The starting design is an 80-residue minibinder modelled against a DUF192 domain-containing protein from Bacteriovorax sp. Seq25_V.

Target: MNINISKPSHLLTIFLCIFFNTLDVNAQFLNSSRGSSELIAPNGHIISVSFAISNEEKTKGLSGLHPSKMKFNEGLFFVYNNMSSKTFWMPNTYFNLDIIFLDLNMKVVGLEKNVQHFKGREPIKSIPVTPTYYSAHVLELHAGEADKYKIELGSVLKWKKYPYFLSRPHSP

Starting design: ARELPPIESDAPPEEIADELARELAKGIRLARAMGERPLPVFLMKEGEPSPEQVGRFDLSESEEEILRRFREAALRYLRR

This is the structural model for those sequences.
Amino acid sequence: MNINISKPSHLLTIFLCIFFNTLDVNAQFLNSSRGSSELIAPNGHIISVSFAISNEEKTKGLSGLHPSKMKFNEGLFFVYNNMSSKTFWMPNTYFNLDIIFLDLNMKVVGLEKNVQHFKGREPIKSIPVTPTYYSAHVLELHAGEADKYKIELGSVLKWKKYPYFLSRPHSP
Amino acid sequence: ARELPPIESDAPPEEIADELARELAKGIRLARAMGERPLPVFLMKEGEPSPEQVGRFDLSESEEEILRRFREAALRYLRR
């Protein structure tokens, strides 16, 4: 018929997933050298966020963190200064999360509610993996917090004071 | 949670396995810095419901040996 089926013509998208077993739980969640910042939610409530900026910080995420170390008014904000395809997963993540995908203007372009934890003793095939979203930043909250804050697709989150290291045209 | 960065390629399986091994090398170095033992490693093609374990590596072995064994497992996975 029409094509040479033996020709490699397909893009394969594949993920390398590394499962870290040993976790450091002695650090205070919001005690980073970059400090914390405050987001204003759509309903006016304040979310205090720590940042994941370096590759090491993003690779760790909330893995290994005991749920008592992140308060319900707190979140982890992953900084990506460019739009790209993002997929997240829950290895050694000990509590359920709301995962919020943001564009560069802080508009919600993806929202995964109540993503299930994975403590490392469950079957591997049960590790939650989000769909892929085209986004920049990602915000992680305790499950239920997005509803509490009235965060929905298309919501715009605002900084109380804009962090100097985010997506600015010139260095501070 | 944490990001799963995609690798997109139309290359033959051998070249994709090499690229995956280069990415695993970065993961091994991070894992050693964090004190991880052992290191379970998974692959997942887009559209599959869950990751599949392709190795569980003892980080007391050399990086070169781990990557060699991983590459063989990755090739088997990619060729299915």
């Amino acid at each position: 018929m029409n094509i040479n089926i033996s020709k490699p013509s397909h893009l394969l998208t594949i993920f390398l997933c590394i499962f870290f077993n040993t976790l450091d739980v002695n650090a205070q969640f919001l005690n980073s050298s970059r400090g914390s910042s405050e987001l204003i939610a759509p309903n006016g409530h304040i979310i205090s966020v720590s940042f994941a900026i370096s590759n090491e910080e993003k690779t760790k995420g909330l893995s290994g963190l005991h749920p008592s170390k992140m308060k319900f008014n707190e979140g982890l904000f992953f900084v990506y200064n460019n739009m790209s395809s993002k997929t997240f997963w829950m290895p050694n993540t000990y509590f359920n999360l709301d995962i919020i995908f943001l564009d560069l203007n802080m508009k919600v372009v993806g929202l995964e509610k109540n993503v299930q934890h994975f403590k490392g003793r469950e079957p591997i095939k049960s590790i939650p993996v989000t769909p892929t979203y085209y986004s920049a930043h990602v915000l992680e909250l305790h499950a239920g917090e997005a509803d509490k804050y009235k965060i929905e697709l298309g919501s715009v989150l605002k900084w109380k004071k804009y962090p100097y290291f985010l997506s600015r045209p010139h260095s501070p | 949670a944490r990001e799963l960065p995609p690798i997109e390629s139309d290359a033959p399986p051998e070249e994709i396995a090499d690229e995956l091994a280069r990415e695993l090398a970065k993961g091994i170095r991070l894992a050693r810095a964090m004190g991880e033992r052992p290191l379970p490693v998974f692959l997942m093609k887009e559209g599959e419901p869950s990751p599949e374990q392709v190795g569980r590596f003892d980080l007391s072995e050399s990086e070169e040996e781990i990557l060699r064994r991983f590459r063989e497992a990755a090739l088997r996975y990619l060729r299915r």

Two binder strands flank the target's Leu12 to Phe19 stretch, pairing with it through backbone hydrogen bonds. The binder's N-terminal loop lies along target Thr87 to Pro91, and its helices cover target Ile14, Leu16, Ile18 and Phe20. All structures are modelled, and all binding effects are estimates untested by experiment.

Trial 1. Is L43N expected to let the binder engage the target more strongly?

Prediction: No, far less strongly. Leu43, on the binder's second strand, rests against target Ile14 and Leu16. With asparagine, no reliable pose emerges, perhaps because a polar amide cannot reproduce leucine's nonpolar fit. The starting design remains the current lead.

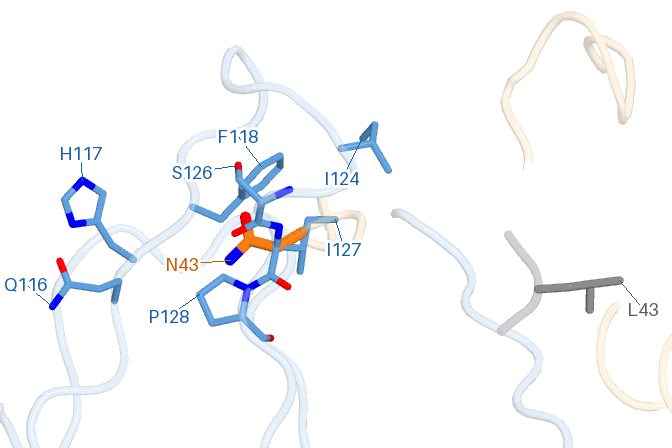
L43N overlaid on the earlier pose, with the old side chain gray, the new one orange and target residues, including Phe118 and Ile124, blue. Throughout, dashed lines are the polar contacts of just the one model drawn; some don't hold up in repeat predictions, and the text doesn't count them.

Trial 2. In what direction, if any, would P6F/E23R/F42L move predicted binding?

Prediction: Upward. On the binder's first strand, Pro6 touches only target Phe15, whereas phenylalanine also reaches Thr13, Ser85 to Thr87, and Thr132. Binder position 23 still just grazes target Leu16. Binder Leu42 keeps the backbone bond to target Cys17 but packs less widely than phenylalanine. No replacement can be credited alone, and all three enter the current lead.

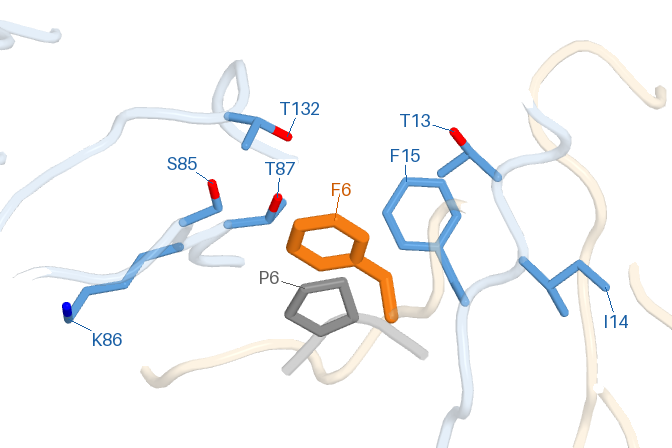
P6F with target Thr13, Phe15 and Thr87.

Trial 3. Does A1V/A31S/E46R strengthen the binder's modelled hold on the target?

Prediction: No, binding gets much weaker. Binder Val1 adds nonpolar contacts and Arg46 adds a hydrogen bond to target Thr132, but Ser31 gives up alanine's contact with target Phe20. That loss on the binder's first helix may matter, though the contacts hardly explain so large a drop.

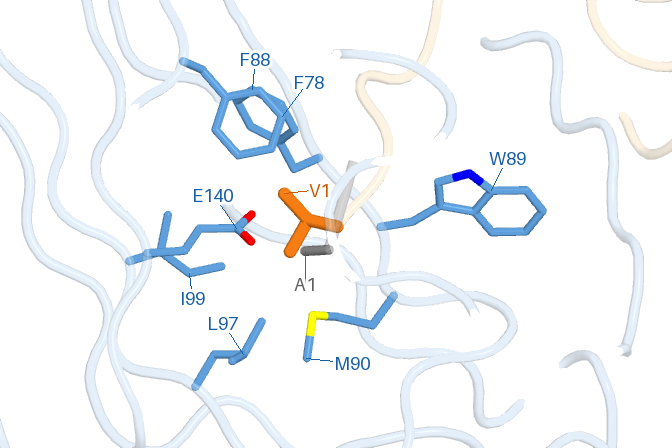
A1V with target Phe88, Met90 and Ile99.

Trial 4. Is L4W/P5Q/P49R predicted to make the binder engage more strongly?

Prediction: No, less strongly. Binder Trp4 trades target Val129 for Leu16 and Phe88, Gln5 adds packing against target Leu16, and Arg49 bonds to the target's Val129 backbone. Meanwhile, binder Leu43 loses target Ile14 and binder Phe70 loses target Leu16, suggesting that the added bulk disturbs packing elsewhere.

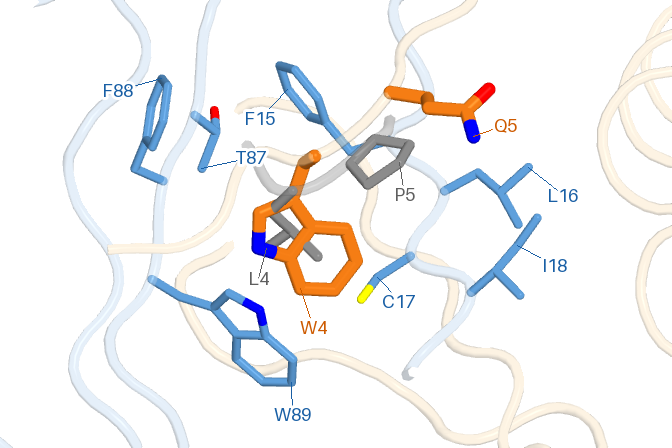
L4W/P5Q with target Leu16, Phe88 and Trp89.

Trial 5. Which way, if any, would A1L/R2V/L42Q shift computed binding?

Prediction: Sharply downward. In the current lead, binder Arg2 lies against target Phe20, Thr59 and Pro91, and binder Leu42 against target Ile124. Shortening the first or making the second polar could be costly, but the variant has no dependable pose to inspect.

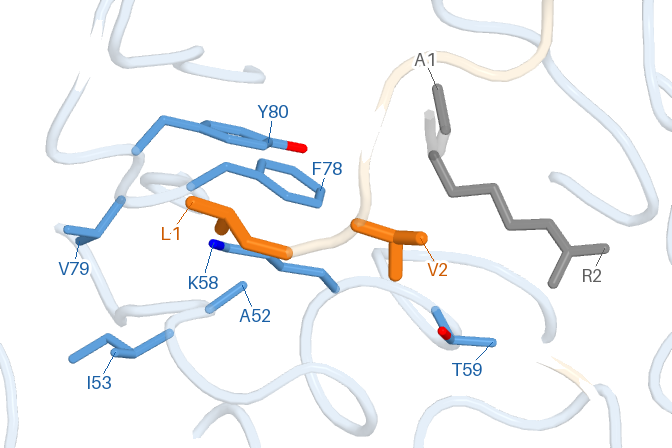
A1L/R2V overlaid on the earlier pose, with target Lys58, Thr59 and Tyr80.

Trial 6. Does R23Q/V41A/L43D strengthen the predicted hold?

Prediction: No, it gets much weaker. Binder Arg23 and Val41 only brush the target, while Leu43 meets target Ile14 and Leu16. The variant cannot be placed with confidence. A charge on that nonpolar patch is a plausible cause, echoing L43N.

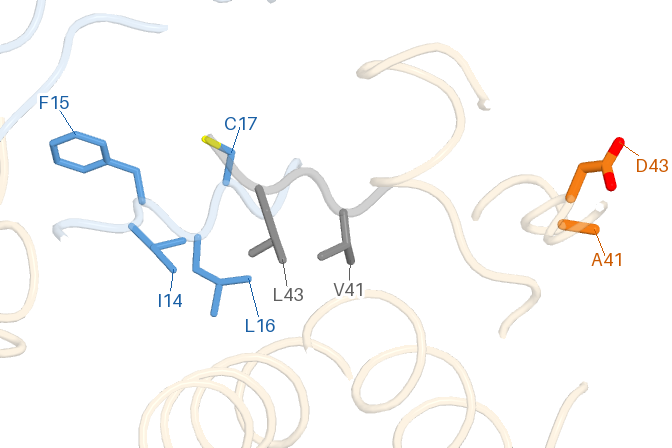
V41A/L43D overlaid on the earlier pose, with target Ile14 to Cys17.

Trial 7. Will E8T/S9R/L30G let the modelled binder engage more strongly?

Prediction: No, far less strongly. Binder positions 8 and 9 keep their contacts. Binder Leu30, however, leans on target Phe20, Asn55, Glu56 and Thr59, and glycine loses nearly all of this. Its flexibility may also loosen the helix.

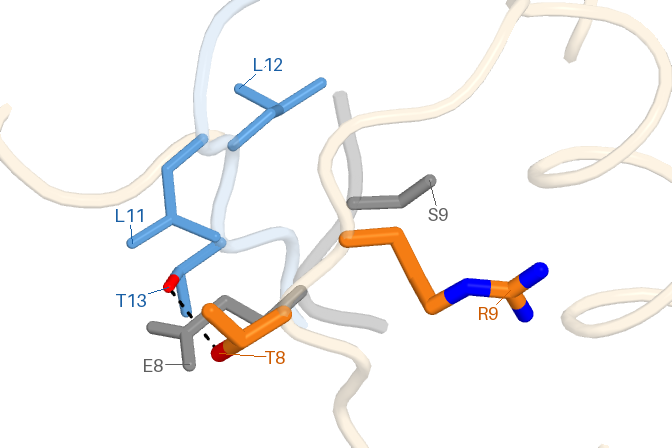
E8T/S9R with target Leu11, Leu12 and Thr13.

Trial 8. In what direction, if any, would R2Y/L4Y/P51F move expected binding?

Prediction: Steeply downward. Binder Tyr2 loses arginine's hydrogen bonds to target Thr59 and Trp89. Binder Tyr4 bonds to Trp89 but loses leucine's backbone pairing with target Thr87. Although binder Phe51 finds new packing, the rings seem to unseat the N-terminal loop.

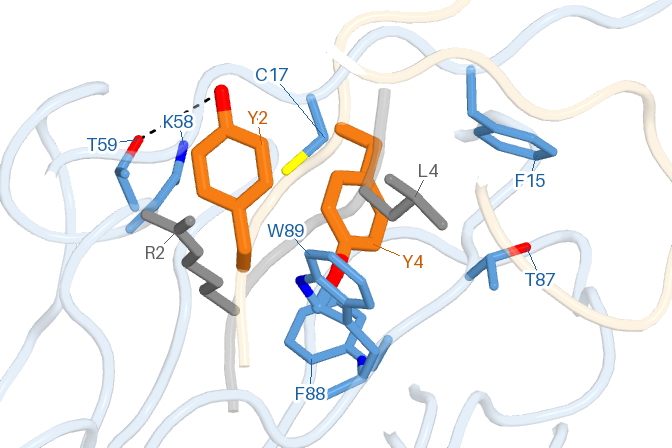
R2Y/L4Y with target Thr59, Thr87 and Trp89.

Trial 9. Does E3A/L4M/E46A strengthen the computed hold?

Prediction: Yes, it strengthens binding. Binder Ala3 exchanges glutamate's hydrogen bond to target Tyr80 for a backbone bond to target Lys58. Flexible Met4 retains leucine's partners, and binder Ala46 keeps its backbone pairing with target Thr13. Nearby, binder Ala1 gains a backbone bond to target Leu62, and Arg2 a salt bridge to target Asp24. The loop may seat better through the combined replacements, which all join the current lead.

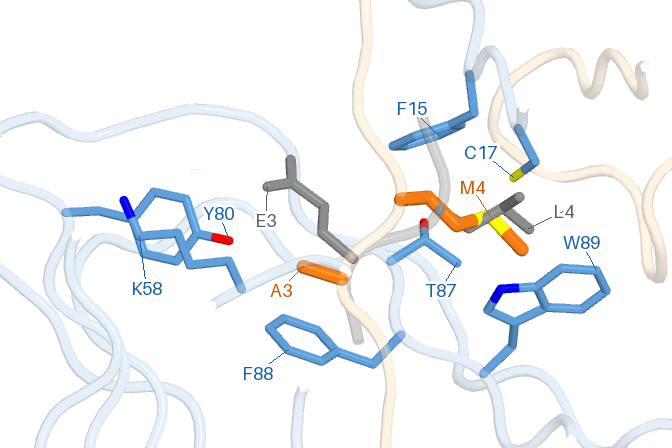
E3A/L4M with target Lys58, Tyr80 and Trp89.

Trial 10. Is R2Q/R23E/L42P expected to make the binder engage more strongly?

Prediction: No, far less strongly. Binder Gln2 loses the salt bridge to target Asp24, and Glu23 only skims target Leu16. Lacking an amide hydrogen, binder Pro42 forfeits the backbone bond to target Cys17. Binder Pro40 also loses its bond to target Phe19, so disrupted strand pairing probably contributes.

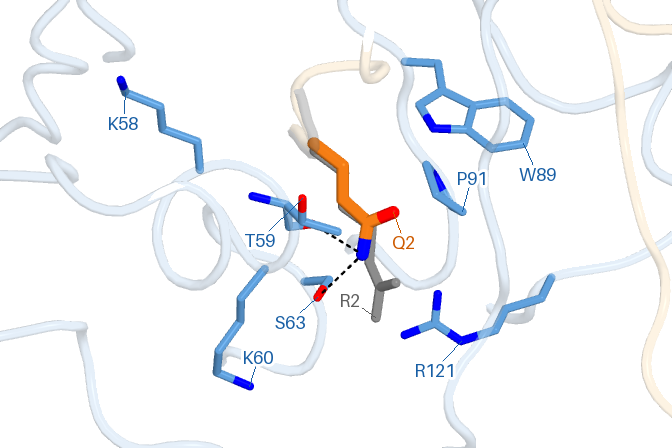
R2Q with target Thr59, Ser63 and Pro91.

Trial 11. Which way, if any, would L39Y/P40W/P49T move predicted binding?

Prediction: Far downward. Binder Tyr39 gains a backbone bond to target Phe19 but abandons leucine's packing against Ile18 and Phe20. Binder Trp40 reaches target Glu122, while position 49 stays peripheral. Binder Leu30 also leaves target Phe20, and uncovering that ring may be costly.

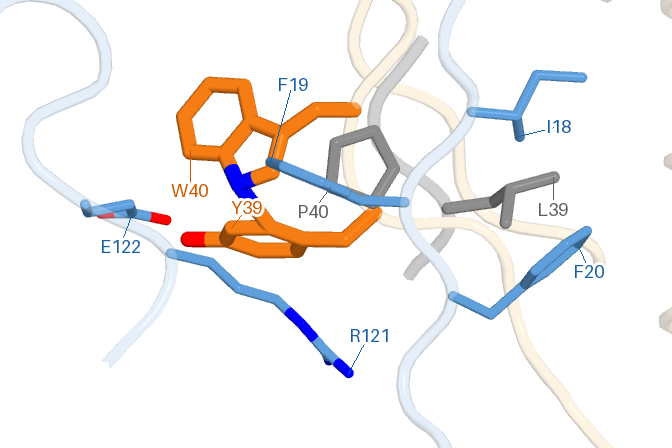
L39Y/P40W with target Ile18, Phe19 and Phe20.

Trial 12. Does A3F/E8P/L39I strengthen the modelled hold?

Prediction: No, binding weakens greatly. Binder Phe3 reaches target Tyr80 and Lys86, but Pro8 loses glutamate's salt bridge to target Lys7 and hydrogen bonds to Thr13 and Ser85. Binder Ile39 also lets go of target Phe20. Either loss could contribute.

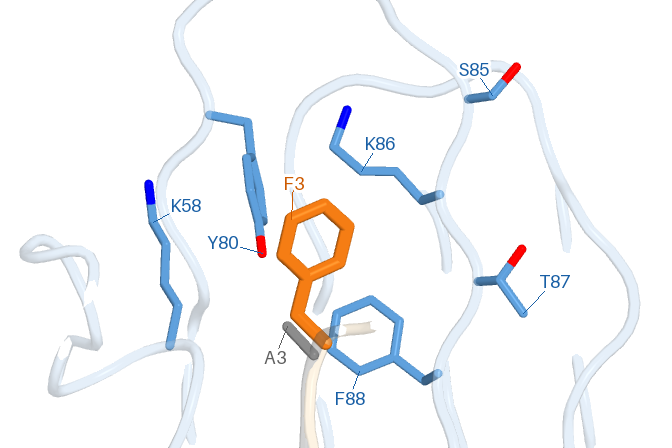
A3F with target Tyr80, Lys86 and Phe88.

Trial 13. Is R2Q alone predicted to let the binder engage more strongly?

Prediction: No, less strongly. Glutamine preserves arginine's contacts with target Thr59, Ser63, Trp89 and Pro91 and adds a bond to the Thr59 backbone. Being neutral, it cannot form the salt bridge to target Asp24, which suggests that the charge matters.

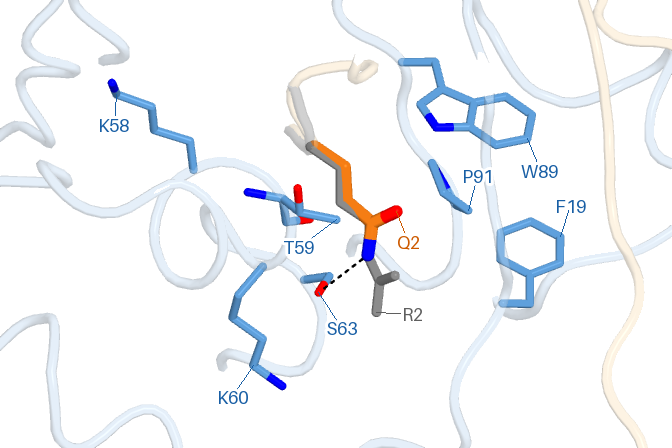
R2Q with target Thr59, Ser63 and Trp89.

Trial 14. In what direction, if any, would L30D/E36R/L43F move computed binding?

Prediction: Sharply downward. Binder Asp30 leaves target Phe20, and Arg36 loses glutamate's hydrogen bonds to target Asn21 and Thr22. Binder Phe43 still meets target Leu16. The damage appears concentrated around Phe20, whose ring is a poor partner for a carboxylate.

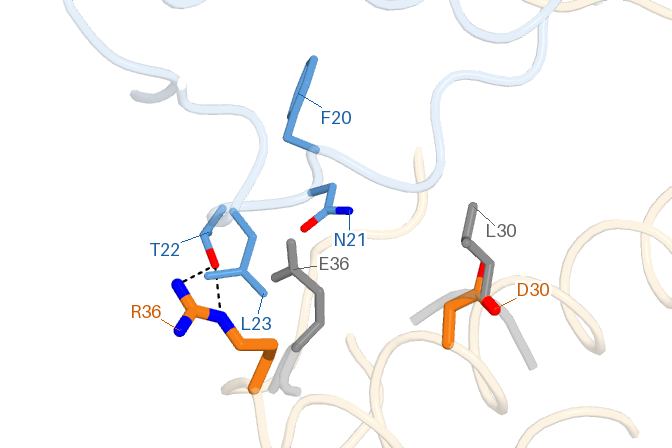
L30D/E36R with target Phe20, Asn21 and Thr22.

Trial 15. Does A3S/P40K/L43A strengthen the expected hold?

Prediction: No, it becomes much weaker. Binder Ser3 adds hydrogen bonds to target Lys58 and Tyr80, and Lys40 forms a salt bridge with target Glu122. Yet binder Ala43 scarcely reaches target Leu16. The polar gains may not offset the loss of leucine's packing.

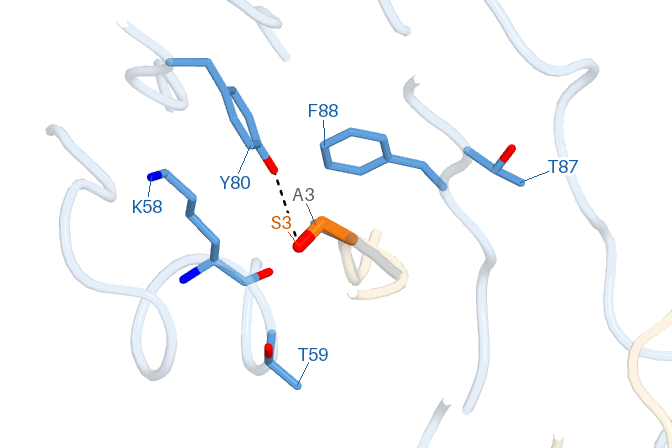
A3S with target Lys58, Tyr80 and Phe88.

Trial 16. Will I7M/V41M/L42R let the modelled binder engage more strongly?

Prediction: No, far less strongly. Binder Met7 keeps its backbone pairing, and Met41 finds no lasting contact. Binder Arg42 gains a salt bridge to target Glu122 but loses leucine's contacts with target Phe19 and Trp89, an aromatic patch that probably prefers a nonpolar partner.

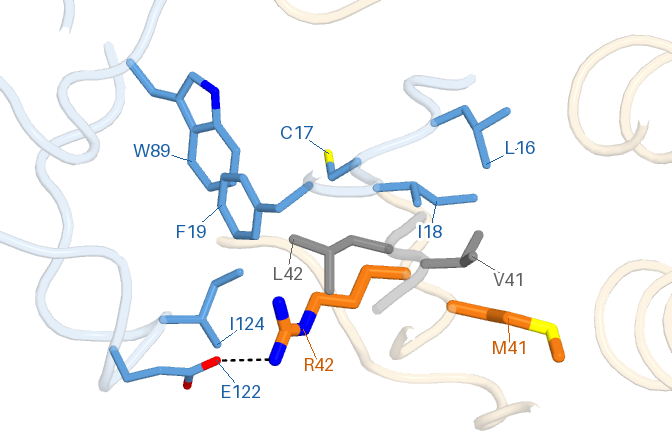
V41M/L42R with target Phe19, Trp89 and Glu122.

Trial 17. Which way, if any, would F6A move predicted binding?

Prediction: Upward. In the current lead, binder Phe6 touches target Thr13, Phe15 and Ser84, whereas alanine touches only Phe15. The contacts do not explain the gain, though a small side chain might let the strands settle more easily. The replacement is kept.

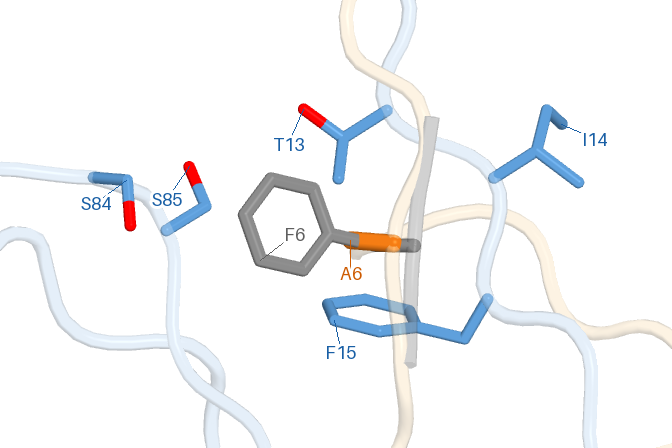
F6A with target Thr13, Phe15 and Ser84.

The best design overall carries E3A/L4M/P6A/E23R/F42L/E46A. It has a confidently modelled interface and is predicted to bind far better than the start.

Final design: ARAMPAIESDAPPEEIADELARRLAKGIRLARAMGERPLPVLLMKAGEPSPEQVGRFDLSESEEEILRRFREAALRYLRR

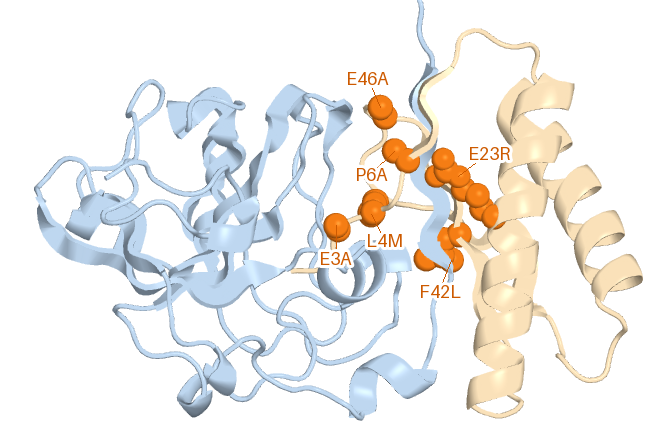
The final complex, with the target pale blue, the binder pale orange and side chains that differ from the start as orange spheres.

For this target, the predictions favor a binder that pairs along both edges of target Leu12 to Phe19, using the backbone of binder positions 5, 7, 9, 40, 42, 44 and 46. They favor leucines at binder positions 30, 39, 42 and 43 to cover the nonpolar surface around target Leu16 to Phe20. Near the binder's N terminus, they favor positively charged Arg2 facing target Asp24, small Ala3, flexible Met4 and small Ala6. Only positions 2, 6 and 43 are tested singly, so the other preferences are less certain.

The predictions disfavor polar or very small residues in place of those leucines, new prolines at binder strand positions 8 and 42, and aromatic rings at positions 2 to 4. Extra hydrogen bonds or salt bridges appear to be a poor trade when they cost nonpolar packing.